The starting design is a 64-residue helical minibinder against an HTH marR-type domain-containing protein. It lies on a mostly helical face of the target, touching it mainly through its N-terminal loop and its first and third helices.

Target sequence: MKANSSITSCNCFAIRQAARFVSQLYERHYAKAGITAAQFSLLVYIAEAEKAGMADIAEAMVMERTTLVRALKPLERDGYVVSEPEGKGSRKLLLTLPPKGLQKLNEAVECWHAAQAEYVALVGAQRADDLRQMLLAIPSGKAA

Starting binder sequence: SDRFFPHIAFLKKILKILEEGKKNGDTKEAEKKIAKLIKKYEKKFSKKFLKKVRKFAKEYLKNS

Backbone model:
């Protein structure tokens, strides 16, 4: 690795470099379950939410509706996600995980645990926790 | 229970019971175990989430 002293003083560069490295680490683990990190996040949201409407998911994932529809297509094609009317006659759709989707998600959670363990082994448990709290504070919208 | 994904961990327990019930052909026993598990955890999860779980289980046992 070649360090450039001026660029390594840049907060944006440091964050982007770390994010790329960590993302690649996690994606290697998710690949064993045959899904991406983005797909994992969608499955987790749908499973954990009390109600998973299209608008709710789009807001939570910070996605436009059309981007979400495209992201859901392979999950629906593979039988991991189904959509159904919220109630009889409703135009609003709810997303749920059928058994196949829940089985895939359970497999992916094991991959997530393995990724978490590798990350913690690399950086140390206390530093991992501290860094995560610091990063979450940046976009929280809270005044210091 | 899983501290990171408690709803997923609970759904995993539910699915295990359902799979065993279908494999053994004993849907009455599976329904009884699920009702007991839901009652055990009724204070941990919202009524809306538990309604979602009951629907998931009902559809699973109805599906061939």
């Amino acid at each position: 690795m070649k360090a450039n002293s001026s660029i390594t003083s840049c907060n944006c560069f440091a964050i982007r470099q770390a994010a790329r490295f960590v993302s690649q680490l996690y994606e290697r683990h998710y690949a064993k379950a045959g899904i991406t990190a983005a797909q994992f996040s969608l499955l987790v949201y749908i499973a954990e939410a009390e109600k998973a409407g299209m608008a709710d998911i789009a807001e939570a994932m910070v996605m436009e509706r059309t981007t979400l529809v495209r992201a859901l297509k392979p999950l629906e094609r593979d039988g991991y996600v189904v959509s159904e009317p919220e109630g009889k006659g409703s135009r609003k759709l709810l997303l749920t995980l059928p058994p196949k989707g829940l089985q895939k998600l359970n497999e992916a959670v094991e991959c997530w645990h393995a990724a978490q363990a590798e990350y913690v082994a690399l950086v140390g448990a206390q530093r991992a926790d501290d860094l995560r709290q610091m990063l979450l504070a940046i976009p929280s919208g809270k005044a210091a | 229970s899983d501290r990171f994904f408690p709803h997923i961990a609970f759904l995993k327990k539910i699915l295990k019971i359902l799979e065993e019930g279908k494999k053994n052909g004993d849907t009455k026993e599976a329904e009884k175990k699920i009702a007991k598990l839901i009652k055990k955890y009724e204070k941990k999860f919202s009524k809306k989430f538990l309604k979602k779980v009951r629907k998931f289980a009902k559809e699973y046992l109805k599906n061939s």

All the complexes here are computer models, and the binding outcomes drawn from them are predictions rather than measurements.

In the binder's N-terminal loop, F5 rests against target F40, V44, V109 and W112. Along helix 1, binder I8, L11, K12 and L15 cover a surface that includes target V44, L102, L105 and N106. In helix 3, binder K52 hydrogen bonds to the backbone of target I46, A47 and A49, while binder F56 and Y60 lean on target P99. Each candidate is made from, and compared with, the best binder so far, called the parent.

The first candidate carries F4->E, and its predicted affinity is higher. The phenylalanine lies against target W112 and H113, whereas the glutamate keeps only W112. Nearby, binder I8 trades target A47 for V109, binder L11 picks up A47, and binder F49 reaches target E48 as binder H7 loses its hydrogen bonds there. These shifts offer no clear reason for the gain. E4 is carried forward.

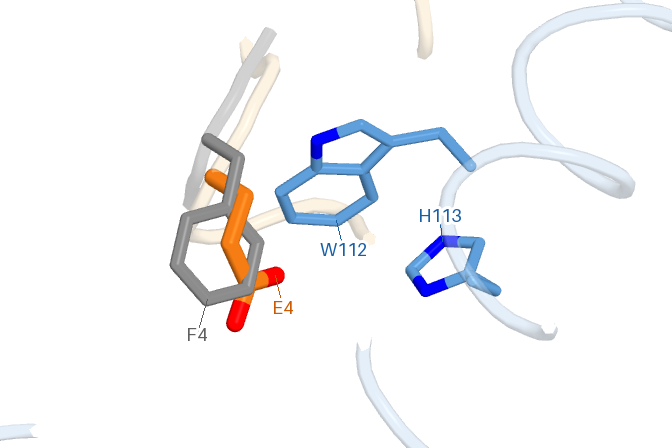
F4->E beside target W112 and H113, with the old side chain gray, the new one orange and target residues blue. Each close-up shows one of several predicted models, with close polar atoms joined by dashes; some don't hold up in repeat predictions, and the text doesn't count them.

K12->M together with E31->N outperforms the parent in silico. The lysine touches only target N106, while methionine also reaches L102, and binder L15 gains contact with target P99 and Q103. Binder position 31, in helix 2, has no lasting contact in either form. A slender, flexible nonpolar chain plausibly suits the leucine surface, although this pair cannot assign the credit. Both changes join the parent.

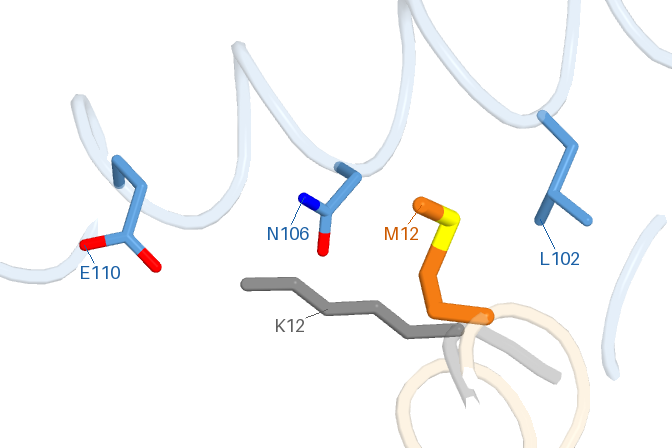
K12->M with target L102, N106 and E110.

With M12->T alone, predicted affinity is lower. Threonine stays against target N106 and adds a hydrogen bond to it, but no longer reaches L102. Binder I8 also loses target V109, and binder S1 its backbone hydrogen bond to target H113. The new polar bond apparently does not repay the lost reach, so M12 stays.

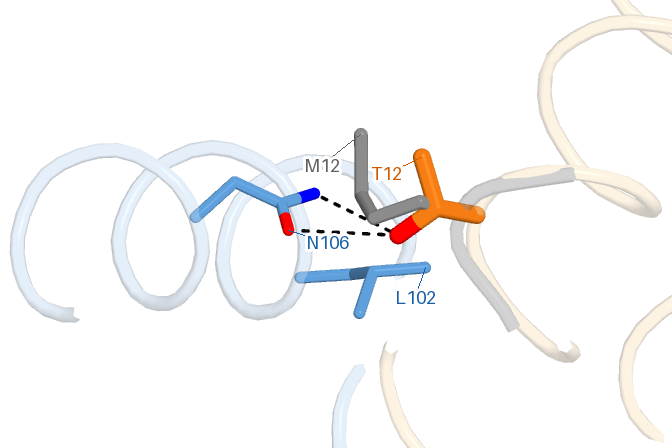
M12->T with target L102 and N106.

A candidate combining S1->P, L15->V and K55->R is expected to be a weaker binder. Proline gives up the hydrogen bond to target H113. The shorter valine keeps target L102 but lets go of P99 and Q103, and arginine, though still positive, does not keep the salt bridge to target E84. Binder M12 picks up Q103, but any of the losses could outweigh that. The parent is retained.

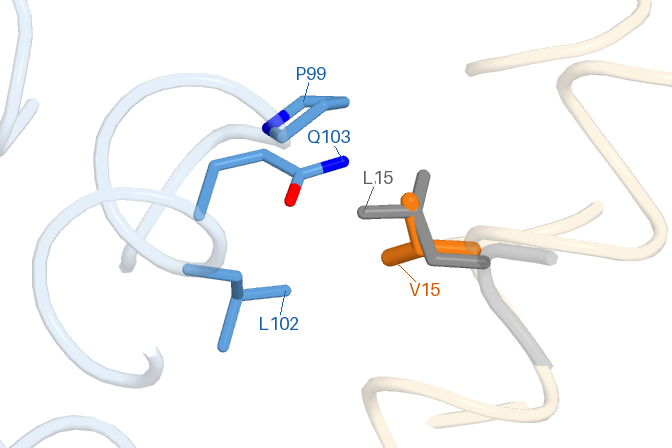
L15->V with target P99, L102 and Q103.

Making I8->F, L11->Q and F45->L leaves predicted affinity about level. The ring at position 8 loses target V44, keeps L105 and V109, and adds A47, L102 and N106, while its backbone bonds to target E48. Glutamine still touches target L102 and now bonds to the A47 backbone. Position 45 has no steady contact either way. More contacts bring no evident benefit here, and none of these changes is kept.

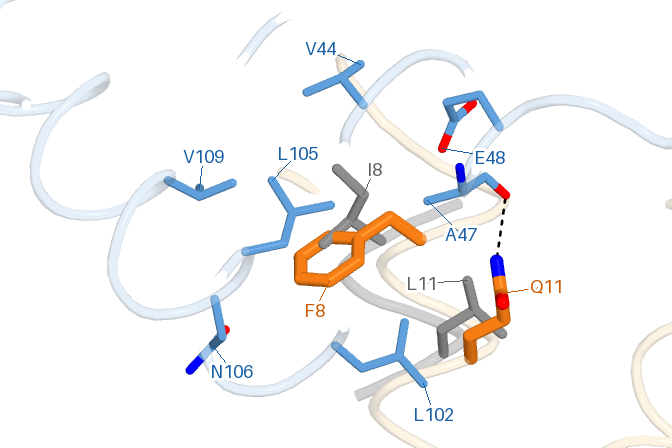
I8->F and L11->Q among target V44, A47, E48, L102, L105, N106 and V109.

The combination of F5->V, E19->Q and F49->K underperforms badly in silico. The model cannot place this binder reliably, so only the old contacts are informative. In the parent, F5 covers target F40, V44, V109 and W112, binder E19 bonds to target Q103, and binder F49 touches target E48. Valine is probably too small to span that hydrophobic patch, but the other changes may share the blame. The parent stands.

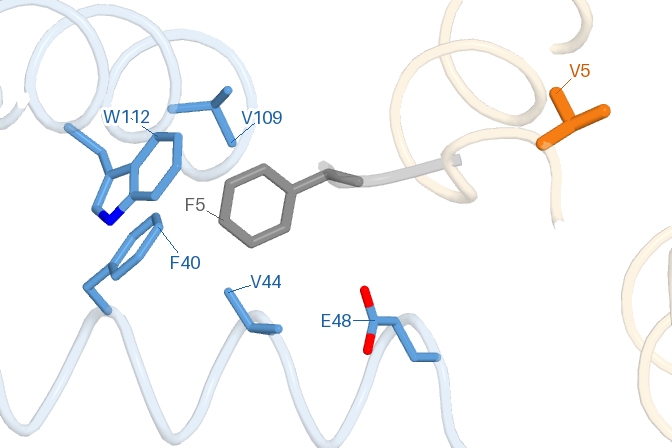
F5->V laid onto the parent's pose, with target F40, V44, E48, V109 and W112.

F56->W performs much like the parent in silico. Phenylalanine rests on target P99, whereas tryptophan touches L102 and hydrogen bonds to the L97 backbone, something its ring NH allows. Meanwhile, binder K55 loses its salt bridge to target E84, binder I8 loses target V44, and binder S1 loses its bond to target H113. Gains and losses may simply cancel, and F56 remains.

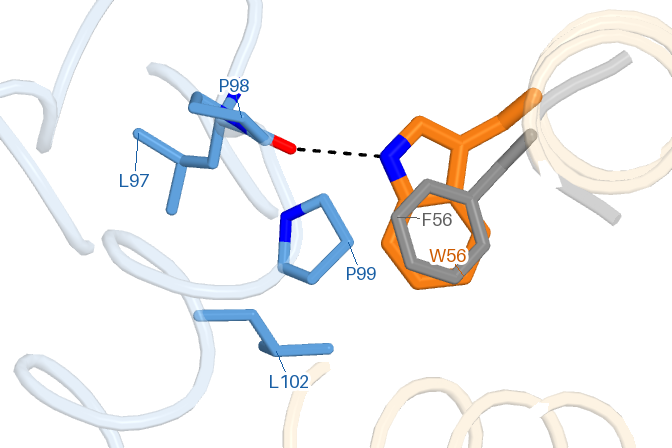
F56->W with target L97, P98, P99 and L102.

For E4->Y, predicted affinity is essentially unchanged. Tyrosine touches both target W112 and H113, as the original phenylalanine does, while binder F49 loses target E48. Since an aromatic residue can match glutamate, a negative charge does not seem necessary here. Both have a polar tip that phenylalanine lacks, which might matter. The parent keeps E4.

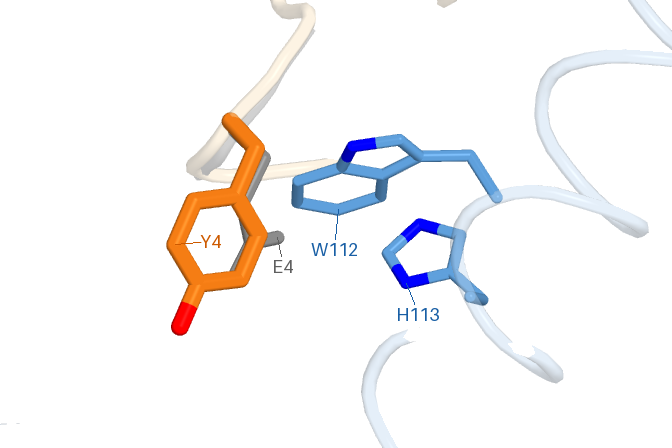
E4->Y with target W112 and H113.

Pairing S1->G with M12->F gives a much lower predicted affinity. Glycine loses the backbone hydrogen bond to target H113. Phenylalanine keeps methionine's partners, target L102 and N106, and adds L105 and V109, while binder F49 comes away from target E48. The contacts do not explain so large a drop. A rigid ring may fit less comfortably than methionine, but its effect is not isolated, and both changes are dropped.

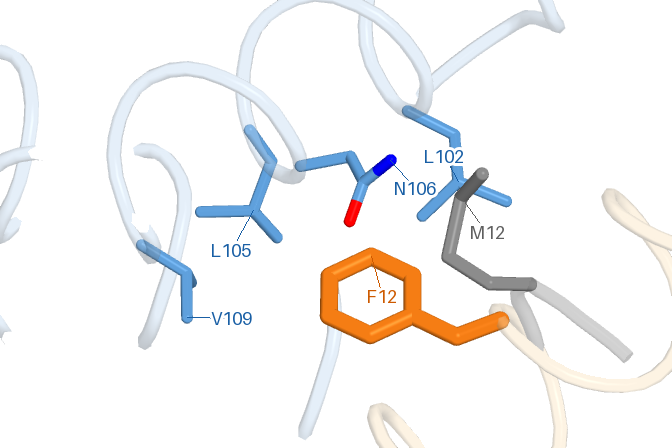
M12->F with target L102, L105, N106 and V109.

The candidate with K52->Y and F56->M is expected to be a far weaker binder. Lysine's hydrogen bonds to the backbone of target I46, A47 and A49 give way to a tyrosine bond to the L97 backbone. Methionine preserves the contact with target P99, while binder S1 and F49 lose their links to target H113 and E48. Suspicion falls on position 52, since an ammonium group can serve clustered carbonyls as a hydroxyl cannot. Neither change is adopted.

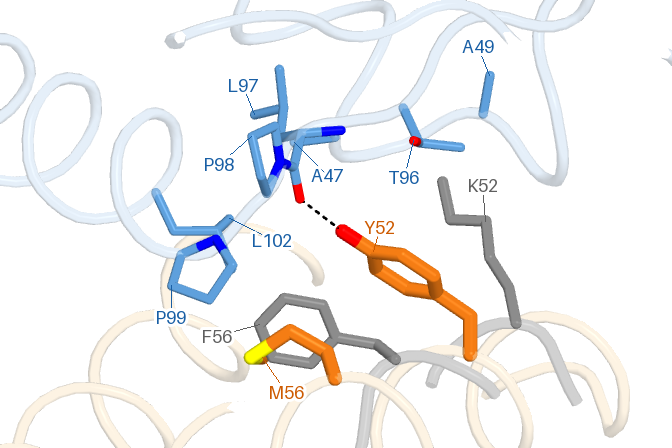
K52->Y and F56->M with target A47, A49, T96, L97, P98, P99 and L102.

F5->W plus K52->R underperforms the parent in silico. Tryptophan holds on to target F40, V44 and W112 but exchanges V109 for E48. Arginine bonds to the backbone of target E50 instead of the lysine's site, which suggests that positive charge alone does not reproduce that fit. Binder H7 gains hydrogen bonds to target E48 and E50, yet binder S1, E4 and I8 each lose contact. The parent is unchanged.

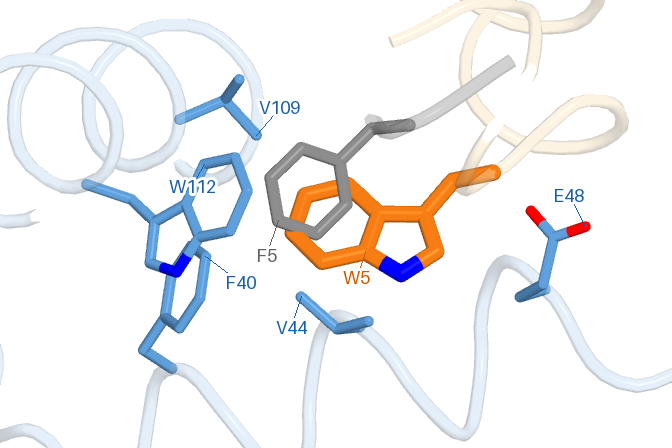
F5->W with target F40, V44, E48, V109 and W112.

When H7->R accompanies K52->I, predicted affinity falls sharply. Arginine keeps histidine's contact with target E48, bonds to its backbone and forms a salt bridge with target E50. Isoleucine, whose side chain cannot donate hydrogen bonds, makes no lasting contact, and binder I8, L11 and F49 lose some packing too. The new salt bridge seems unable to make up for the missing lysine. This candidate is set aside.

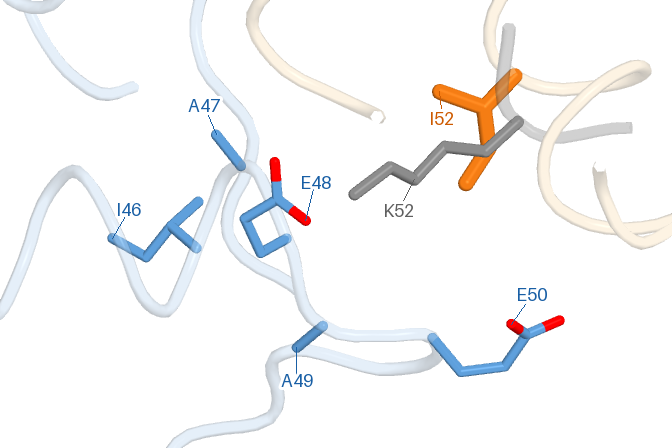
K52->I with target I46, A47, E48, A49 and E50.

H7->G, I8->L and F49->Y together yield what is expected to be a stronger binder. Glycine replaces histidine's packing against target E48 with a backbone hydrogen bond. Leucine also bonds to E48 through its backbone, keeping target L105 but not V44 or V109. Tyrosine extends the phenylalanine's contact from target E48 to A49 and E50, and bonds to the A47 backbone.

Binder S1, L11 and L15 each give up an interaction, so the added hydrogen bonding around target A47 and E48 is a plausible source of the gain. No single change can claim it, and all three pass into the new parent.

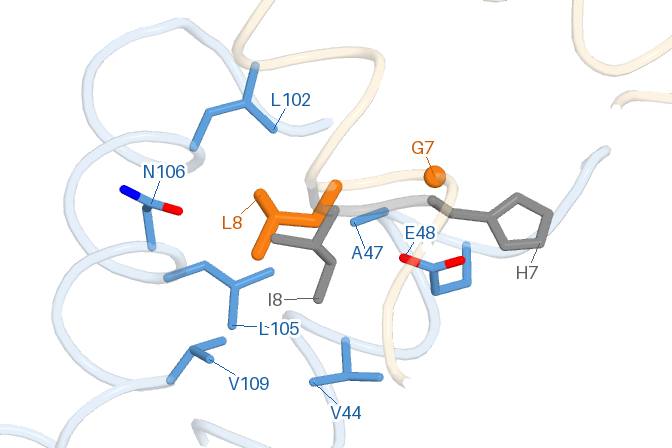
I8->L and H7->G with target V44, A47, E48, L102, L105, N106 and V109.

S46->Y on its own makes predicted affinity far lower. In the parent, this loop serine hydrogen bonds to target E50, which binder K48 and Y49 also touch. No dependable placement emerges for the tyrosine version, so its contacts are unknown. Both residues carry a hydroxyl, and the likeliest reading is that this corner needs it on a short side chain. S46 stays.

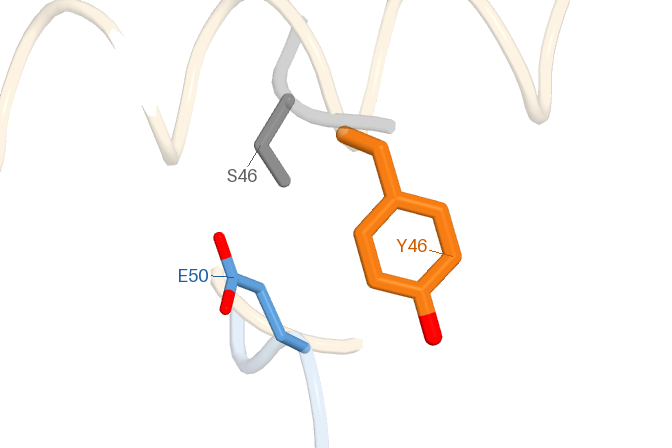
S46->Y laid onto the parent's pose, with target E50.

The Y60->W candidate underperforms in silico. Tyrosine sits against target P99, while tryptophan only grazes it. Aromatic rings often pack well on proline, but the larger ring system presumably cannot take up the same position here. Y60 is retained.

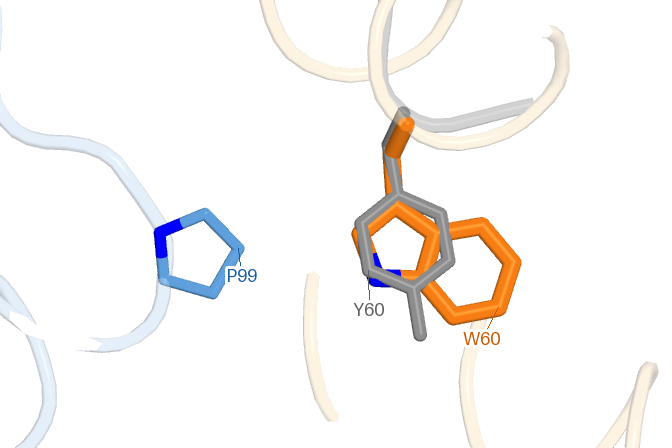
Y60->W with target P99.

With S1->E, M12->Q and K52->Y, the design is expected to be a much weaker binder. Its modelled placement is too uncertain to read. The parent's residues touch target H113, cover L102 and N106, and bond to the backbone around A47, respectively. Replacing binder K52 again coincides with a drop, although a more polar position 12 or the new N-terminal glutamate could contribute. None is carried forward.

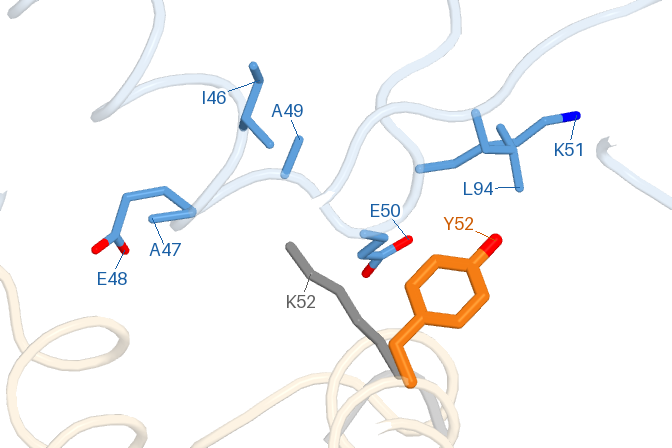
K52->Y laid onto the parent's pose, with target I46, A47, E48, A49, E50, K51 and L94.

Combining E4->I, L11->K and E19->S lowers predicted affinity by a wide margin. Isoleucine still touches target W112. Lysine keeps target L102 and adds a bond to the A47 backbone, while serine loses the hydrogen bond to target Q103. Binder F5, L15 and K48 also lose target F40, Q103 and E50, respectively. A charge beside a nonpolar surface and a looser hold on Q103 are both possible causes, and the parent is kept.

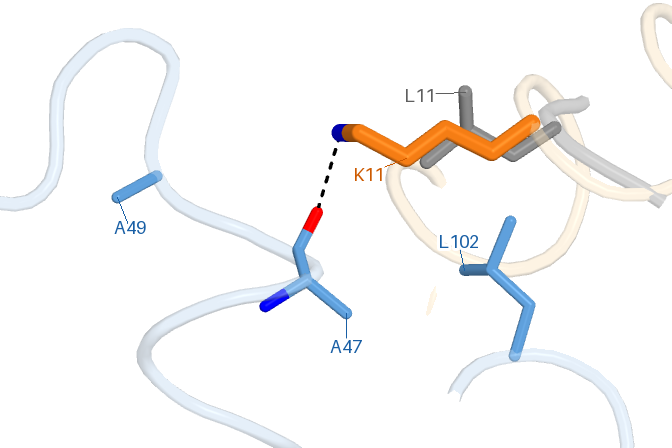
L11->K with target A47, A49 and L102.

The best design overall is therefore the one carrying F4->E, H7->G, I8->L, K12->M, E31->N and F49->Y. Its predicted affinity is far higher than the starting design's, and its interface is modelled with confidence.

Final binder sequence: SDREFPGLAFLMKILKILEEGKKNGDTKEANKKIAKLIKKYEKKFSKKYLKKVRKFAKEYLKNS

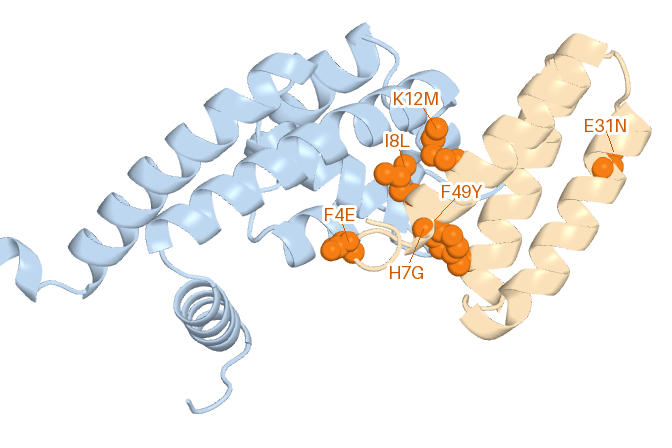
The whole final complex, with the target pale blue, the binder pale orange and side chains that differ from the start as orange spheres.

For this target, the predictions favor a nonpolar strip of well-matched side chains. That means phenylalanine at binder position 5 against target F40, V44, V109 and W112, followed by leucines at binder positions 8, 11 and 15 and a flexible methionine at 12 along the target helix from P99 to N106. Binder F56 and Y60 cover target P99. Binder position 4 accepts glutamate or tyrosine, and position 56 tolerates tryptophan.

They also favor hydrogen bonding around target I46 to E50, supplied by lysine at binder position 52, tyrosine at 49, a small serine at 46 and the backbone at 7 and 8. Binder E19 and K55 add polar links to target Q103 and E84, though their separate worth is untested.

The clearest things to avoid, judging by single changes in silico, are a bulky tyrosine at binder position 46, a short threonine at 12 and tryptophan at 60. Replacing binder K52 or F5 also looks risky, since every such candidate has lower predicted affinity, though always alongside other changes. Across these models, a larger side chain or an extra contact is no guarantee of a gain, and preserving the fit of these positions appears to matter more.